# Reading a nanobody's grip on a PilZ domain

The target is a PilZ domain-containing protein from an unclassified Mesorhizobium; PilZ domains are best known as bacterial sensors of the messenger cyclic di-GMP. The binder is a nanobody, a single antibody domain that reaches its target mainly through three loops, CDR1, CDR2 and CDR3. Every structure and every verdict on binding here is computed by a structure predictor, and nothing has been measured in the lab.

Target sequence: MPEGAETRRDHRQRVLKRATIIISITSSEISCTMRNQHAGGAELKLPAETRIPTEFLLYVPVDGVAYRSVVRWRKNEKVGIQFTGVEPKPRLHYG

Starting nanobody: QVQLVESGGGLVQPGRSLRLSCAASGYPSSALFRAWYRQAPGKQRELVASITYLGNTEYADSVKGRFTISRDNGKNTVYLQMNSLKPEDTAVYYCNVPFTNYWGQGTQVTVSS

The predicted pose of the binder on its target:
């Protein structure tokens, strides 16, 4: 058996990706990490004091796309999100 | 094939109103951000207004209180209501899906006495 199939918890924790929360065109981006990703959503980690809106675009560089995201729950530093769609890799200012 | 088509531009006197429309096709109507930019001759293109899918808006300081962005997600269309127009609002207005390379062709707005 593949090593990654031995435990469900270990498999999901090894899916740890850097991500960027984009809440507006003019606001600073918010860095976070994403884990426990599945087809319908993921768990984000960001500082407990950081406020985020109910909807945002989640850019995940290693996936090469941005996920339209809606917050489903929050517990301190952990945020559960639902993916509501996929948009192309965001084009930030290039120059 | 993504297309953004602006309409509603024209020549108007100061103090009058115009309403711009941008019909989109080939891009999801659920796109999170939609925006209007403008570019006057010899100037850099600037953000005029933006709106999220749930209706949260941002405006350039120069247009606050005069311009209103809105979207009809059922028609995949975004609007810019421009009231109390000034000569300084003269520009080509572009609709855009932010963070993408999708832009409309632009519609000219000229405000002149």
């Amino acid at each position: 058996m593949p090593e990654g199939a031995e435990t469900r918890r270990d498999h999901r924790q090894r899916v740890l990706k850097r991500a960027t929360i984009i809440i507006s065109i003019t606001s600073s981006e918010i860095s976070c990490t994403m884990r426990n990703q599945h087809a319908g959503g993921a768990e984000l980690k960001l500082p407990a004091e950081t406020r985020i809106p109910t909807e945002f675009l989640l850019y995940v560089p290693v996936d090469g796309v941005a996920y339209r995201s809606v917050v489903r729950w929050r517990k301190n530093e952990k945020v559960g999100i639902q993916f509501t769609g996929v948009e192309p890799k965001p084009r930030l200012h290039y120059g | 094939q993504v297309q953004l088509v602006e309409s509603g531009g024209g020549l108007v006197q100061p103090g009058r109103s115009l309403r711009l429309s941008c019909a989109a096709s080939g891009y999801p109507s659920s796109a999170l951000f939609r925006a209007w930019y403008r570019q006057a001759p010899g100037k850099q293109r600037e953000l005029v207004a933006s709106i999220t899918y749930l209706g949260n808006t941002e405006y350039a300081d120069s247009v606050k209180g005069r311009f209103t962005i809105s979207r009809d997600n059922g028609k995949n269309t975004v609007y810019l209501q421009m009231n109390s127009l000034k000569p300084e609002d003269t520009a080509v207005y572009y609709c855009n899906v932010p963070f993408t390379n999708y832009w409309g062709q632009g519609t000219q707005v000229t405000v002149s006495s």

Residues are numbered sequentially along each chain as shown.

The target's site joins strands to neighbouring loops. One side is greasy, with Ile22, Ile25, Leu57, Pro90 and Leu92. The other is charged, with Glu55, Arg68 and Glu87. In the starting model, the binder's Phe33 (CDR1) and Phe99 (CDR3) cover the greasy side, while CDR1 and CDR2 meet the charged one.

## The greasy side: Phe99 and Phe33

What happens when CDR2 takes E58D and CDR3 takes F99K? The E58D + F99K mutant is predicted to be harmful, so the start remains the best design so far. The binder's Glu58 hydrogen-bonds to the target's Thr26, and the shorter Asp58 has no lasting contact. Phe99 rests against Ile22, Pro90 and Leu92; Lys99 keeps Ile22 and meets Ile25, but leaves the other two. The backbone bond between position 99 and Arg91 survives. A charged lysine probably suits this greasy surface poorly, though the pair cannot be separated.

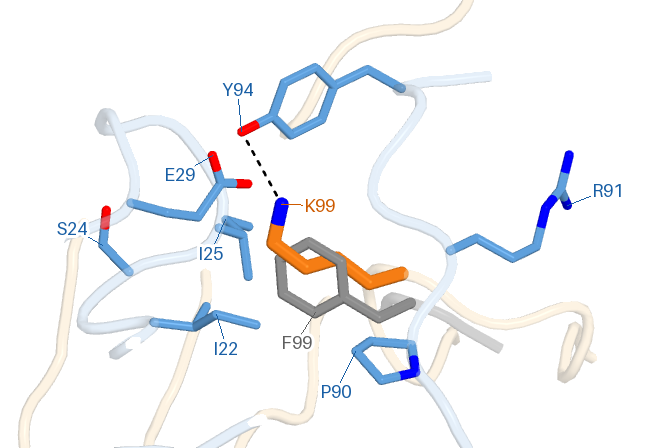
Close-up of F99K, with the old side chain in gray, the new one in orange and the target's residues, including Ile22, Ile25, Pro90 and Arg91, in blue. Dashes in these pictures mark polar contacts in a single prediction; a bond that most other predictions lack is treated as absent in the text.

Could the pocket accept a hydroxyl at one aromatic position and no side chain at the other, as in F33Y + F99G? The predicted effect is strongly negative, and the best design so far does not change. Phe33 had been lying against Ile22, Ile23, Ser24 and Leu57. With both substitutions in place, the model cannot settle on a way for the nanobody to sit, so there are no new contacts to compare. Glycine offers nothing to replace the phenyl ring, which may be part of the trouble.

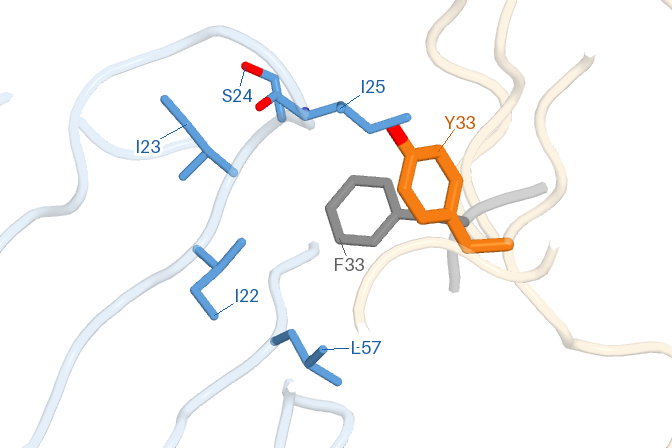
Close-up of F33Y laid onto the earlier design's pose, with the target's Ile22, Ile23, Ser24, Ile25 and Leu57.

If greasiness is what counts, is a smaller greasy residue enough at 99 when Phe33 is also removed, as in F33G + F99V? This mutant is far inferior by the score and is set aside. Again no dependable arrangement emerges. Valine is greasy but much smaller than phenylalanine, and glycine leaves position 33 bare, so lost bulk is a reasonable suspicion; which loss matters more stays open.

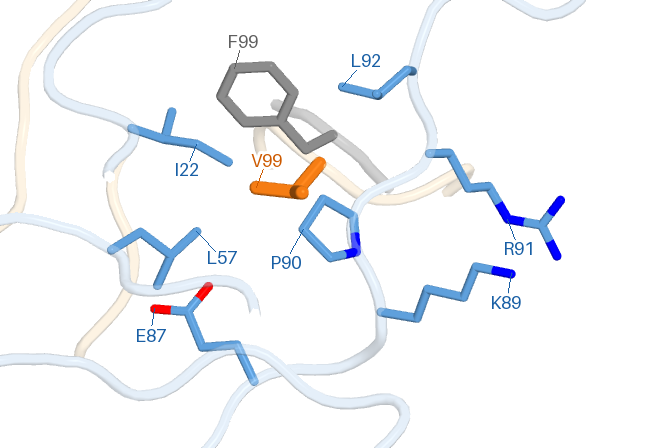
Close-up of F99V laid onto the earlier design's pose, with target residues including Ile22, Leu57, Pro90, Arg91 and Leu92.

## The charged side: CDR1 and CDR2 near Glu55 and Arg68

How does the design respond to a proline at the end of CDR1 and an acid in CDR2, A35P + Y53E? Strongly harmful is the prediction, and the start is still the best design so far. Pro35 makes fuller contact with the target's Ile25 than Ala35 did, but Glu53 loses even the slight touch Tyr53 had with Glu55. Elsewhere, Ser50 leaves Ile25 and Asn101 leaves Arg91. Glu53 and the target's Glu55 are both negative, so repulsion may contribute.

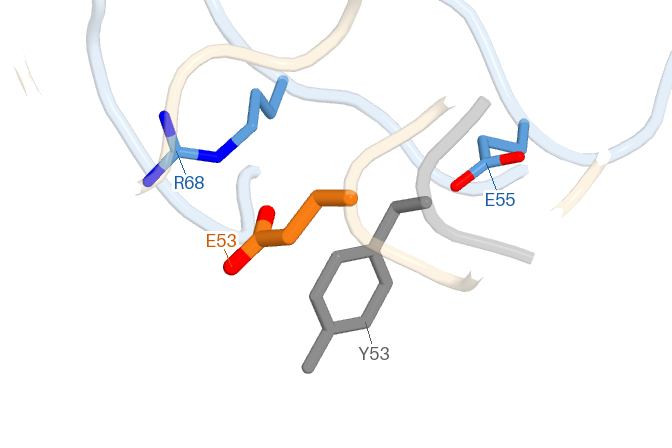
Close-up of Y53E, with the target's Glu55 and Arg68.

What if position 53 stays aromatic but sheds its hydroxyl, while CDR1 gains a proline, A31P + Y53F? This mutant is superior by the score and becomes the best design so far, carrying both substitutions forward. Phe53 now lies against Arg68, whereas Pro31 still only grazes the target, at Glu87. There are costs: Ser30's side chain loses its hydrogen bond to Arg68, and Leu47 leaves Ile25. An aromatic ring can sit well beside arginine, which may help, but the proline's share is unknown.

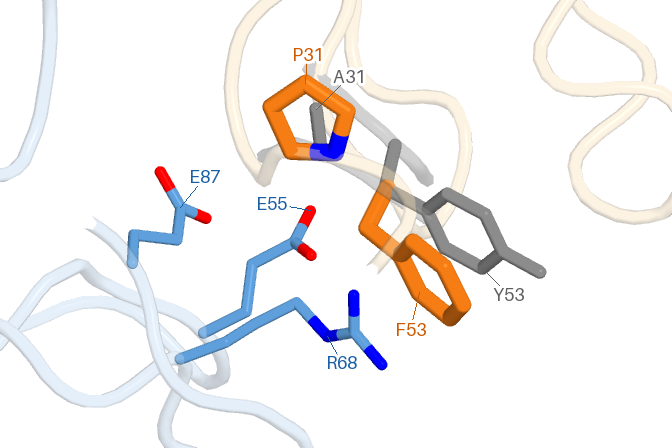
Close-up of Y53F and A31P, with the target's Glu55, Arg68 and Glu87.

With Ser30 now holding Arg68 only through its backbone, does its side chain need to be polar, or will S30V do? The substitution is predicted to be helpful, and Val30 joins the best design so far. The backbone hydrogen bond to Arg68 is unchanged, and no other contact differs. The contacts therefore don't explain the gain; they show only that valine is compatible with this bond.

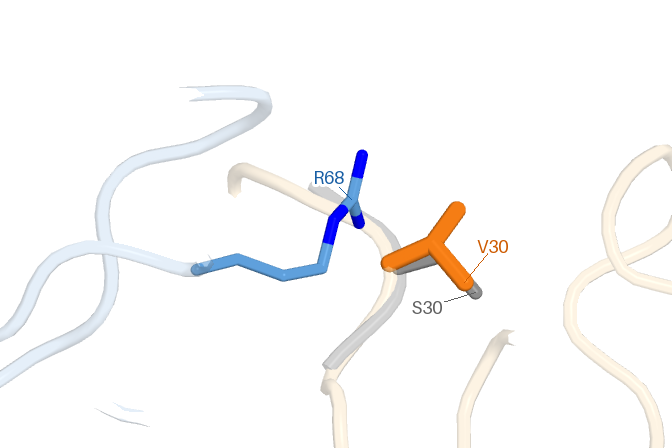
Close-up of S30V, with the target's Arg68.

## Back to Phe99, and the shape of CDR1

Can Phe99 take a hydroxyl if Leu54 is reshaped at the same time, L54I + F99Y? Together they are predicted to be harmful, and the best design so far stands. Locally, little seems amiss: Ile54 keeps Leu54's contacts with Glu55, and Tyr99 keeps those of Phe99 while its side chain adds a hydrogen bond to the backbone of Ser24. What disappears is a hydrogen bond between the binder's Asn56 and Glu55. That loss may matter, but the cause remains uncertain.

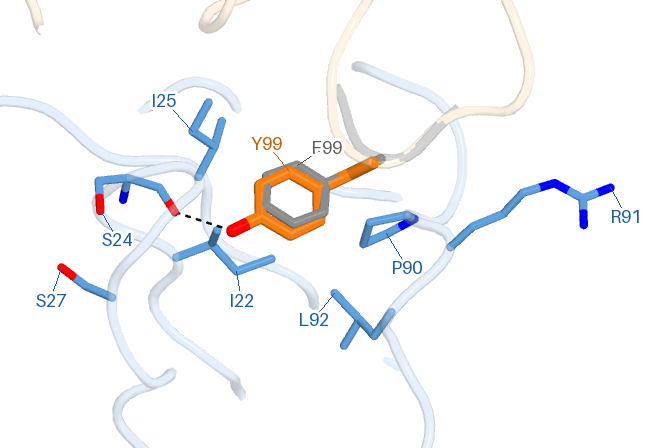
Close-up of F99Y, with target residues including Ile22, Ser24, Ile25, Pro90 and Leu92.

And an uncharged polar side chain at 99, paired with a histidine in CDR1, P31H + F99Q? By the score this mutant is far inferior, so neither substitution is kept. The model finds no reliable placement for it. Pro31 had little contact to lose, whereas Phe99 was resting against Ile22, Ile25, Pro90 and Leu92. Glutamine's polar end is a likely mismatch for that greasy group, although histidine's part cannot be excluded.

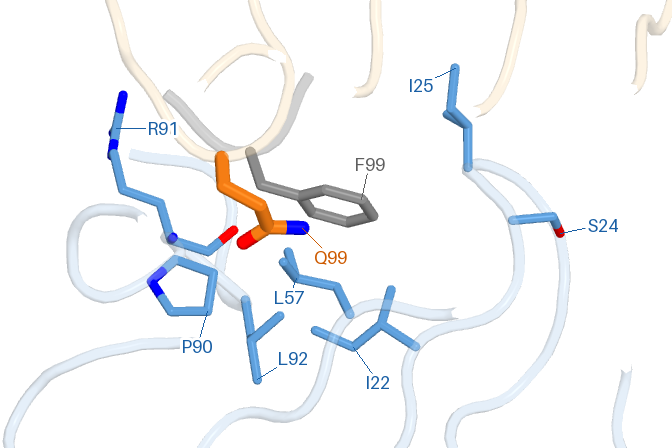
Close-up of F99Q laid onto the earlier design's pose, with target residues including Ile22, Ile25, Leu57, Pro90 and Leu92.

Valine is in place at position 30; would a much larger greasy residue, V30W, serve as well? On its own, this substitution is predicted to be strongly harmful, and Val30 stays. The backbone hydrogen bond to Arg68 persists, and Leu32 even gains contact with Glu55. The listed contacts do not account for the drop. Tryptophan's bulk may be hard for the loop to house.

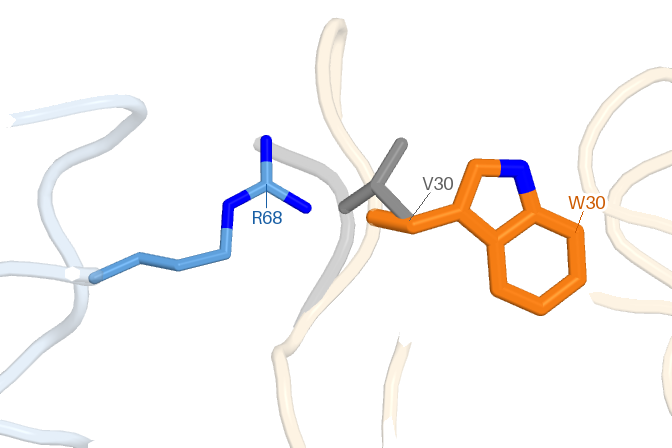
Close-up of V30W, with the target's Arg68.

## The 52–53 corner and its neighbour Ser29

What do a bulky ring in CDR1 and a positive charge in CDR2 do together, S29F + T52K? The predicted effect is strongly negative, leaving the best design so far untouched. The whole binder shifts. Ser29's side-chain hydrogen bond to the backbone of Val86 gives way to Phe29 lying against Val86, Glu87 and Pro88. Thr52's hydrogen bond to Glu55 is replaced by one from Lys52 to the backbone of Ile23. Phe53 gains Phe56 and Leu57, but Leu32 leaves Phe56 and Phe33 leaves Ile22. Both new side chains are larger, so crowding is plausible.

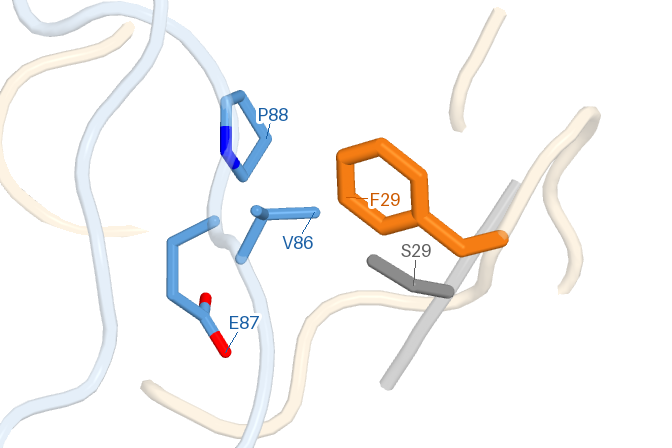
Close-up of S29F, with the old binder laid onto the new pose and the target's Val86, Glu87 and Pro88.

Is T52K harmful without its partner? Yes, strongly so by prediction, and Thr52 remains. Lys52 still lies against Glu55 and bonds to the backbone of Ile23, but the hydrogen bond to Glu55 is gone. Nearby, Ser29 loses its bond to Val86, Tyr27 leaves Pro88 and Leu32 leaves Phe56. Opposite charges should attract here, yet that does not rescue the mutant; lysine's extra length may disturb the neighbours.

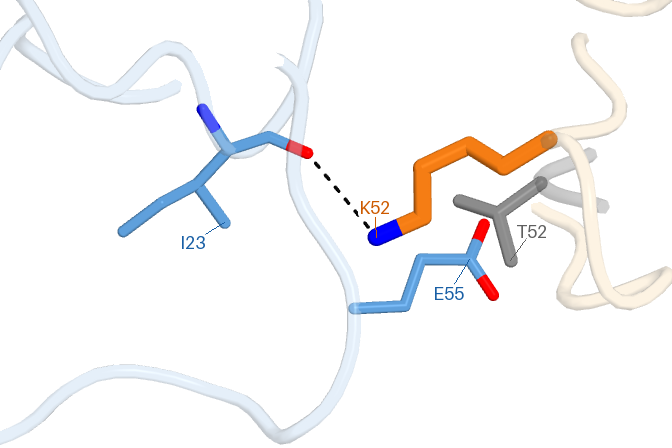
Close-up of T52K, with the target's Ile23 and Glu55.

Would a short acid at 52 fare differently, with a smaller greasy residue beside it, T52D + F53V? It is predicted to be strongly harmful too, and nothing is carried forward. The model gives no trustworthy pose, so the fate of Thr52's bond to Glu55 and Phe53's contact with Arg68 cannot be read. Asp52 would bring a negative charge towards the negative Glu55, a plausible source of trouble.

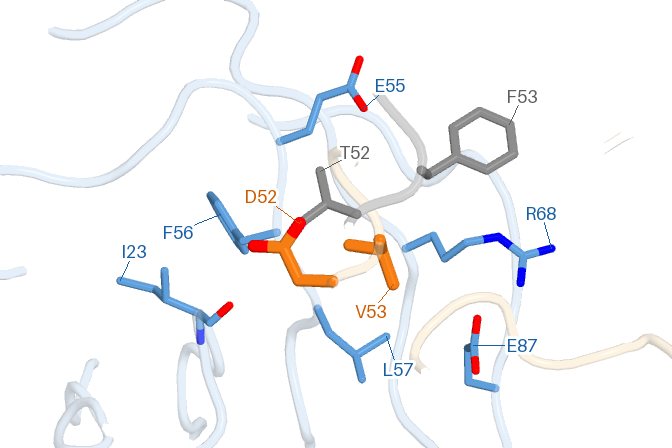
Close-up of F53V and T52D, with target residues including Glu55, Phe56, Leu57 and Arg68.

Since Glu55 is so close, could an arginine at 53 capture it, alongside a trimmed CDR1, S29G + F53R? Capture it does, yet the mutant is far inferior by the score and is not adopted. Arg53 forms a salt bridge with Glu55 but gives up Phe53's contact with Arg68, and Gly29 cannot make Ser29's side-chain bond to Val86. The backbone bonds from Val30 to Arg68 and from Leu32 to Glu87 also vanish. Arg53 and the target's Arg68 are both positive, so repulsion may offset the new bridge.

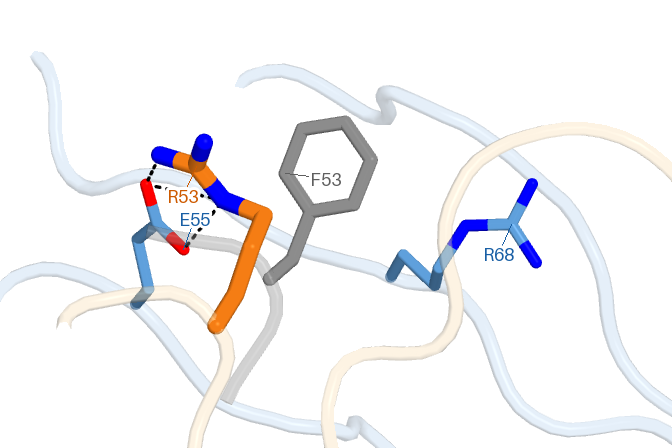
Close-up of F53R, with the target's Glu55 and Arg68.

## The centre of CDR1: position 32

What follows from removing a hydroxyl at 27 and swapping one greasy side chain for a more flexible one at 32, Y27F + L32M? The prediction is helpful, and both substitutions enter the best design so far. Met32 keeps Leu32's contacts with Phe56, Leu57 and Arg68 and its backbone bond to Glu87, and adds contact with Glu55. Phe27, by contrast, loses Tyr27's hold on Pro88, while Ser29 gains Gly85. Methionine's flexible, greasy chain may suit this mixed surface, though Phe27 could also contribute.

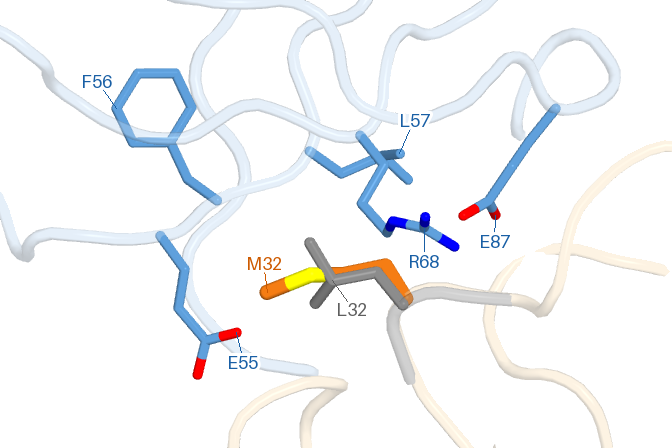
Close-up of L32M, with the target's Glu55, Phe56, Leu57, Arg68 and Glu87.

## Where CDR2 and CDR3 meet Ile25 and Arg91

Can Ser50 be enlarged while Asn101 is shortened, S50Q + N101S? The pair is predicted to be strongly harmful, so both original residues stay. Gln50 looks productive locally: it touches Ser24 as well as Ile25, and its side chain bonds to the backbone of Ile25. Ser101, however, loses Asn101's hydrogen bond to Arg91 and most of its contact there. Met32 also leaves Glu55 and Phe56. The larger Gln50 may be pushing its surroundings, but the two effects are not separated.

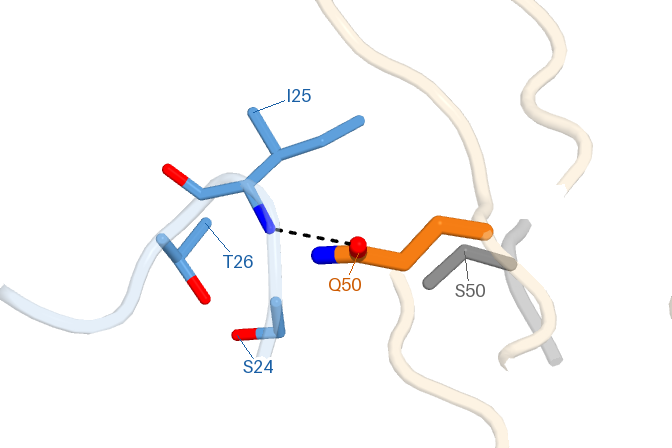
Close-up of S50Q, with the target's Ser24, Ile25 and Thr26.

Does position 32 tolerate a charge, with Pro98 changed as well, M32E + P98V? This is strongly harmful by prediction, and Met32 and Pro98 remain. No stable arrangement is found to replace Met32's broad contacts or Pro98's touch on Ile25. Glu32 would be a negative residue close to the target's Glu55 and Glu87, which probably repel it.

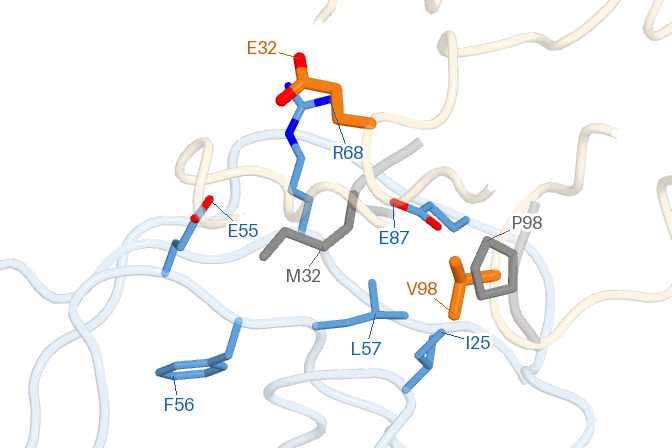
Close-up of M32E and P98V laid onto the earlier design's pose, with target residues including Ile25, Glu55, Phe56, Arg68 and Glu87.

Finally for CDR3, is a still larger ring welcome at 99 when Pro31 becomes isoleucine, P31I + F99W? The mutant is far inferior by the score, and the best design so far holds. Trp99 keeps every contact of Phe99 and adds Ser24, while Ile31 lies against Glu87. Only Ser29's contact with Gly85 is lost. The contacts do not explain so large a drop; tryptophan's extra size is one possible cause.

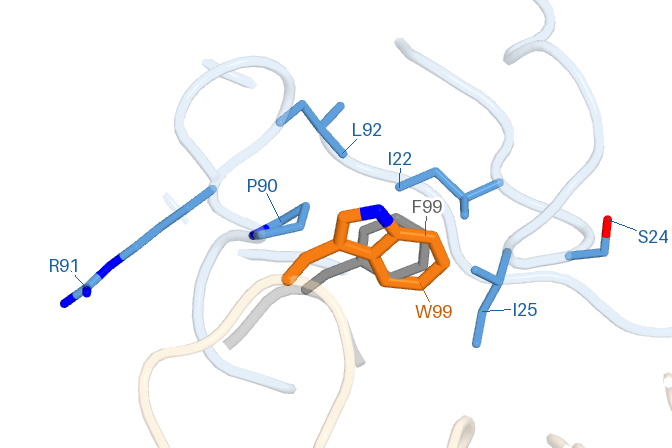
Close-up of F99W, with target residues including Ile22, Ser24, Ile25, Pro90 and Leu92.

## The finished interface

The overall best design carries Y27F, S30V, A31P, L32M and Y53F, and is predicted to be far superior to the start.

Final nanobody: QVQLVESGGGLVQPGRSLRLSCAASGFPSVPMFRAWYRQAPGKQRELVASITFLGNTEYADSVKGRFTISRDNGKNTVYLQMNSLKPEDTAVYYCNVPFTNYWGQGTQVTVSS

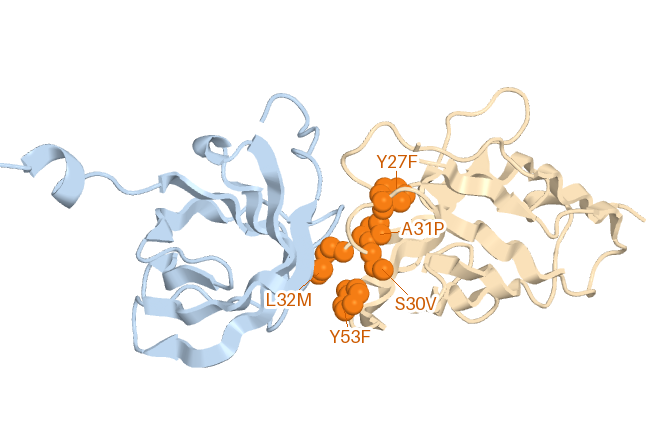
The whole final complex, with the target in pale blue, the binder in pale orange and the side chains that differ from the start as orange spheres.

## What this target wants from a binder

The predictions favor a large, greasy aromatic residue facing Ile22, Ile25, Pro90 and Leu92. Phe99 fills that role, and no replacement tried there, whether charged, polar, smaller or larger, is favored. Each came with a partner, however, so the case is consistent rather than proven. Phe33 appears to support the same greasy side, with the same doubt.

Across Glu55, Phe56, Leu57 and Arg68, they favor a flexible greasy residue at 32 and advise against an acid. At 53, phenylalanine beside Arg68 is favored over the acid, the arginine and the smaller valine, again only in combinations. At 30, valine is favored over both serine and tryptophan, each tested alone: modest and greasy, with the backbone bond to Arg68 kept.

Small polar residues also have a place. Thr52 pairs with Glu55, and lysine there is unfavorable even alone. Ser29 reaches the backbone of Val86, and Asn101 holds Arg91; substitutions at both accompany losses, though never in isolation.

The broader lesson is that a new hydrogen bond or salt bridge does not guarantee a better prediction. What the predictions favor is a new contact that leaves its neighbours' contacts in place.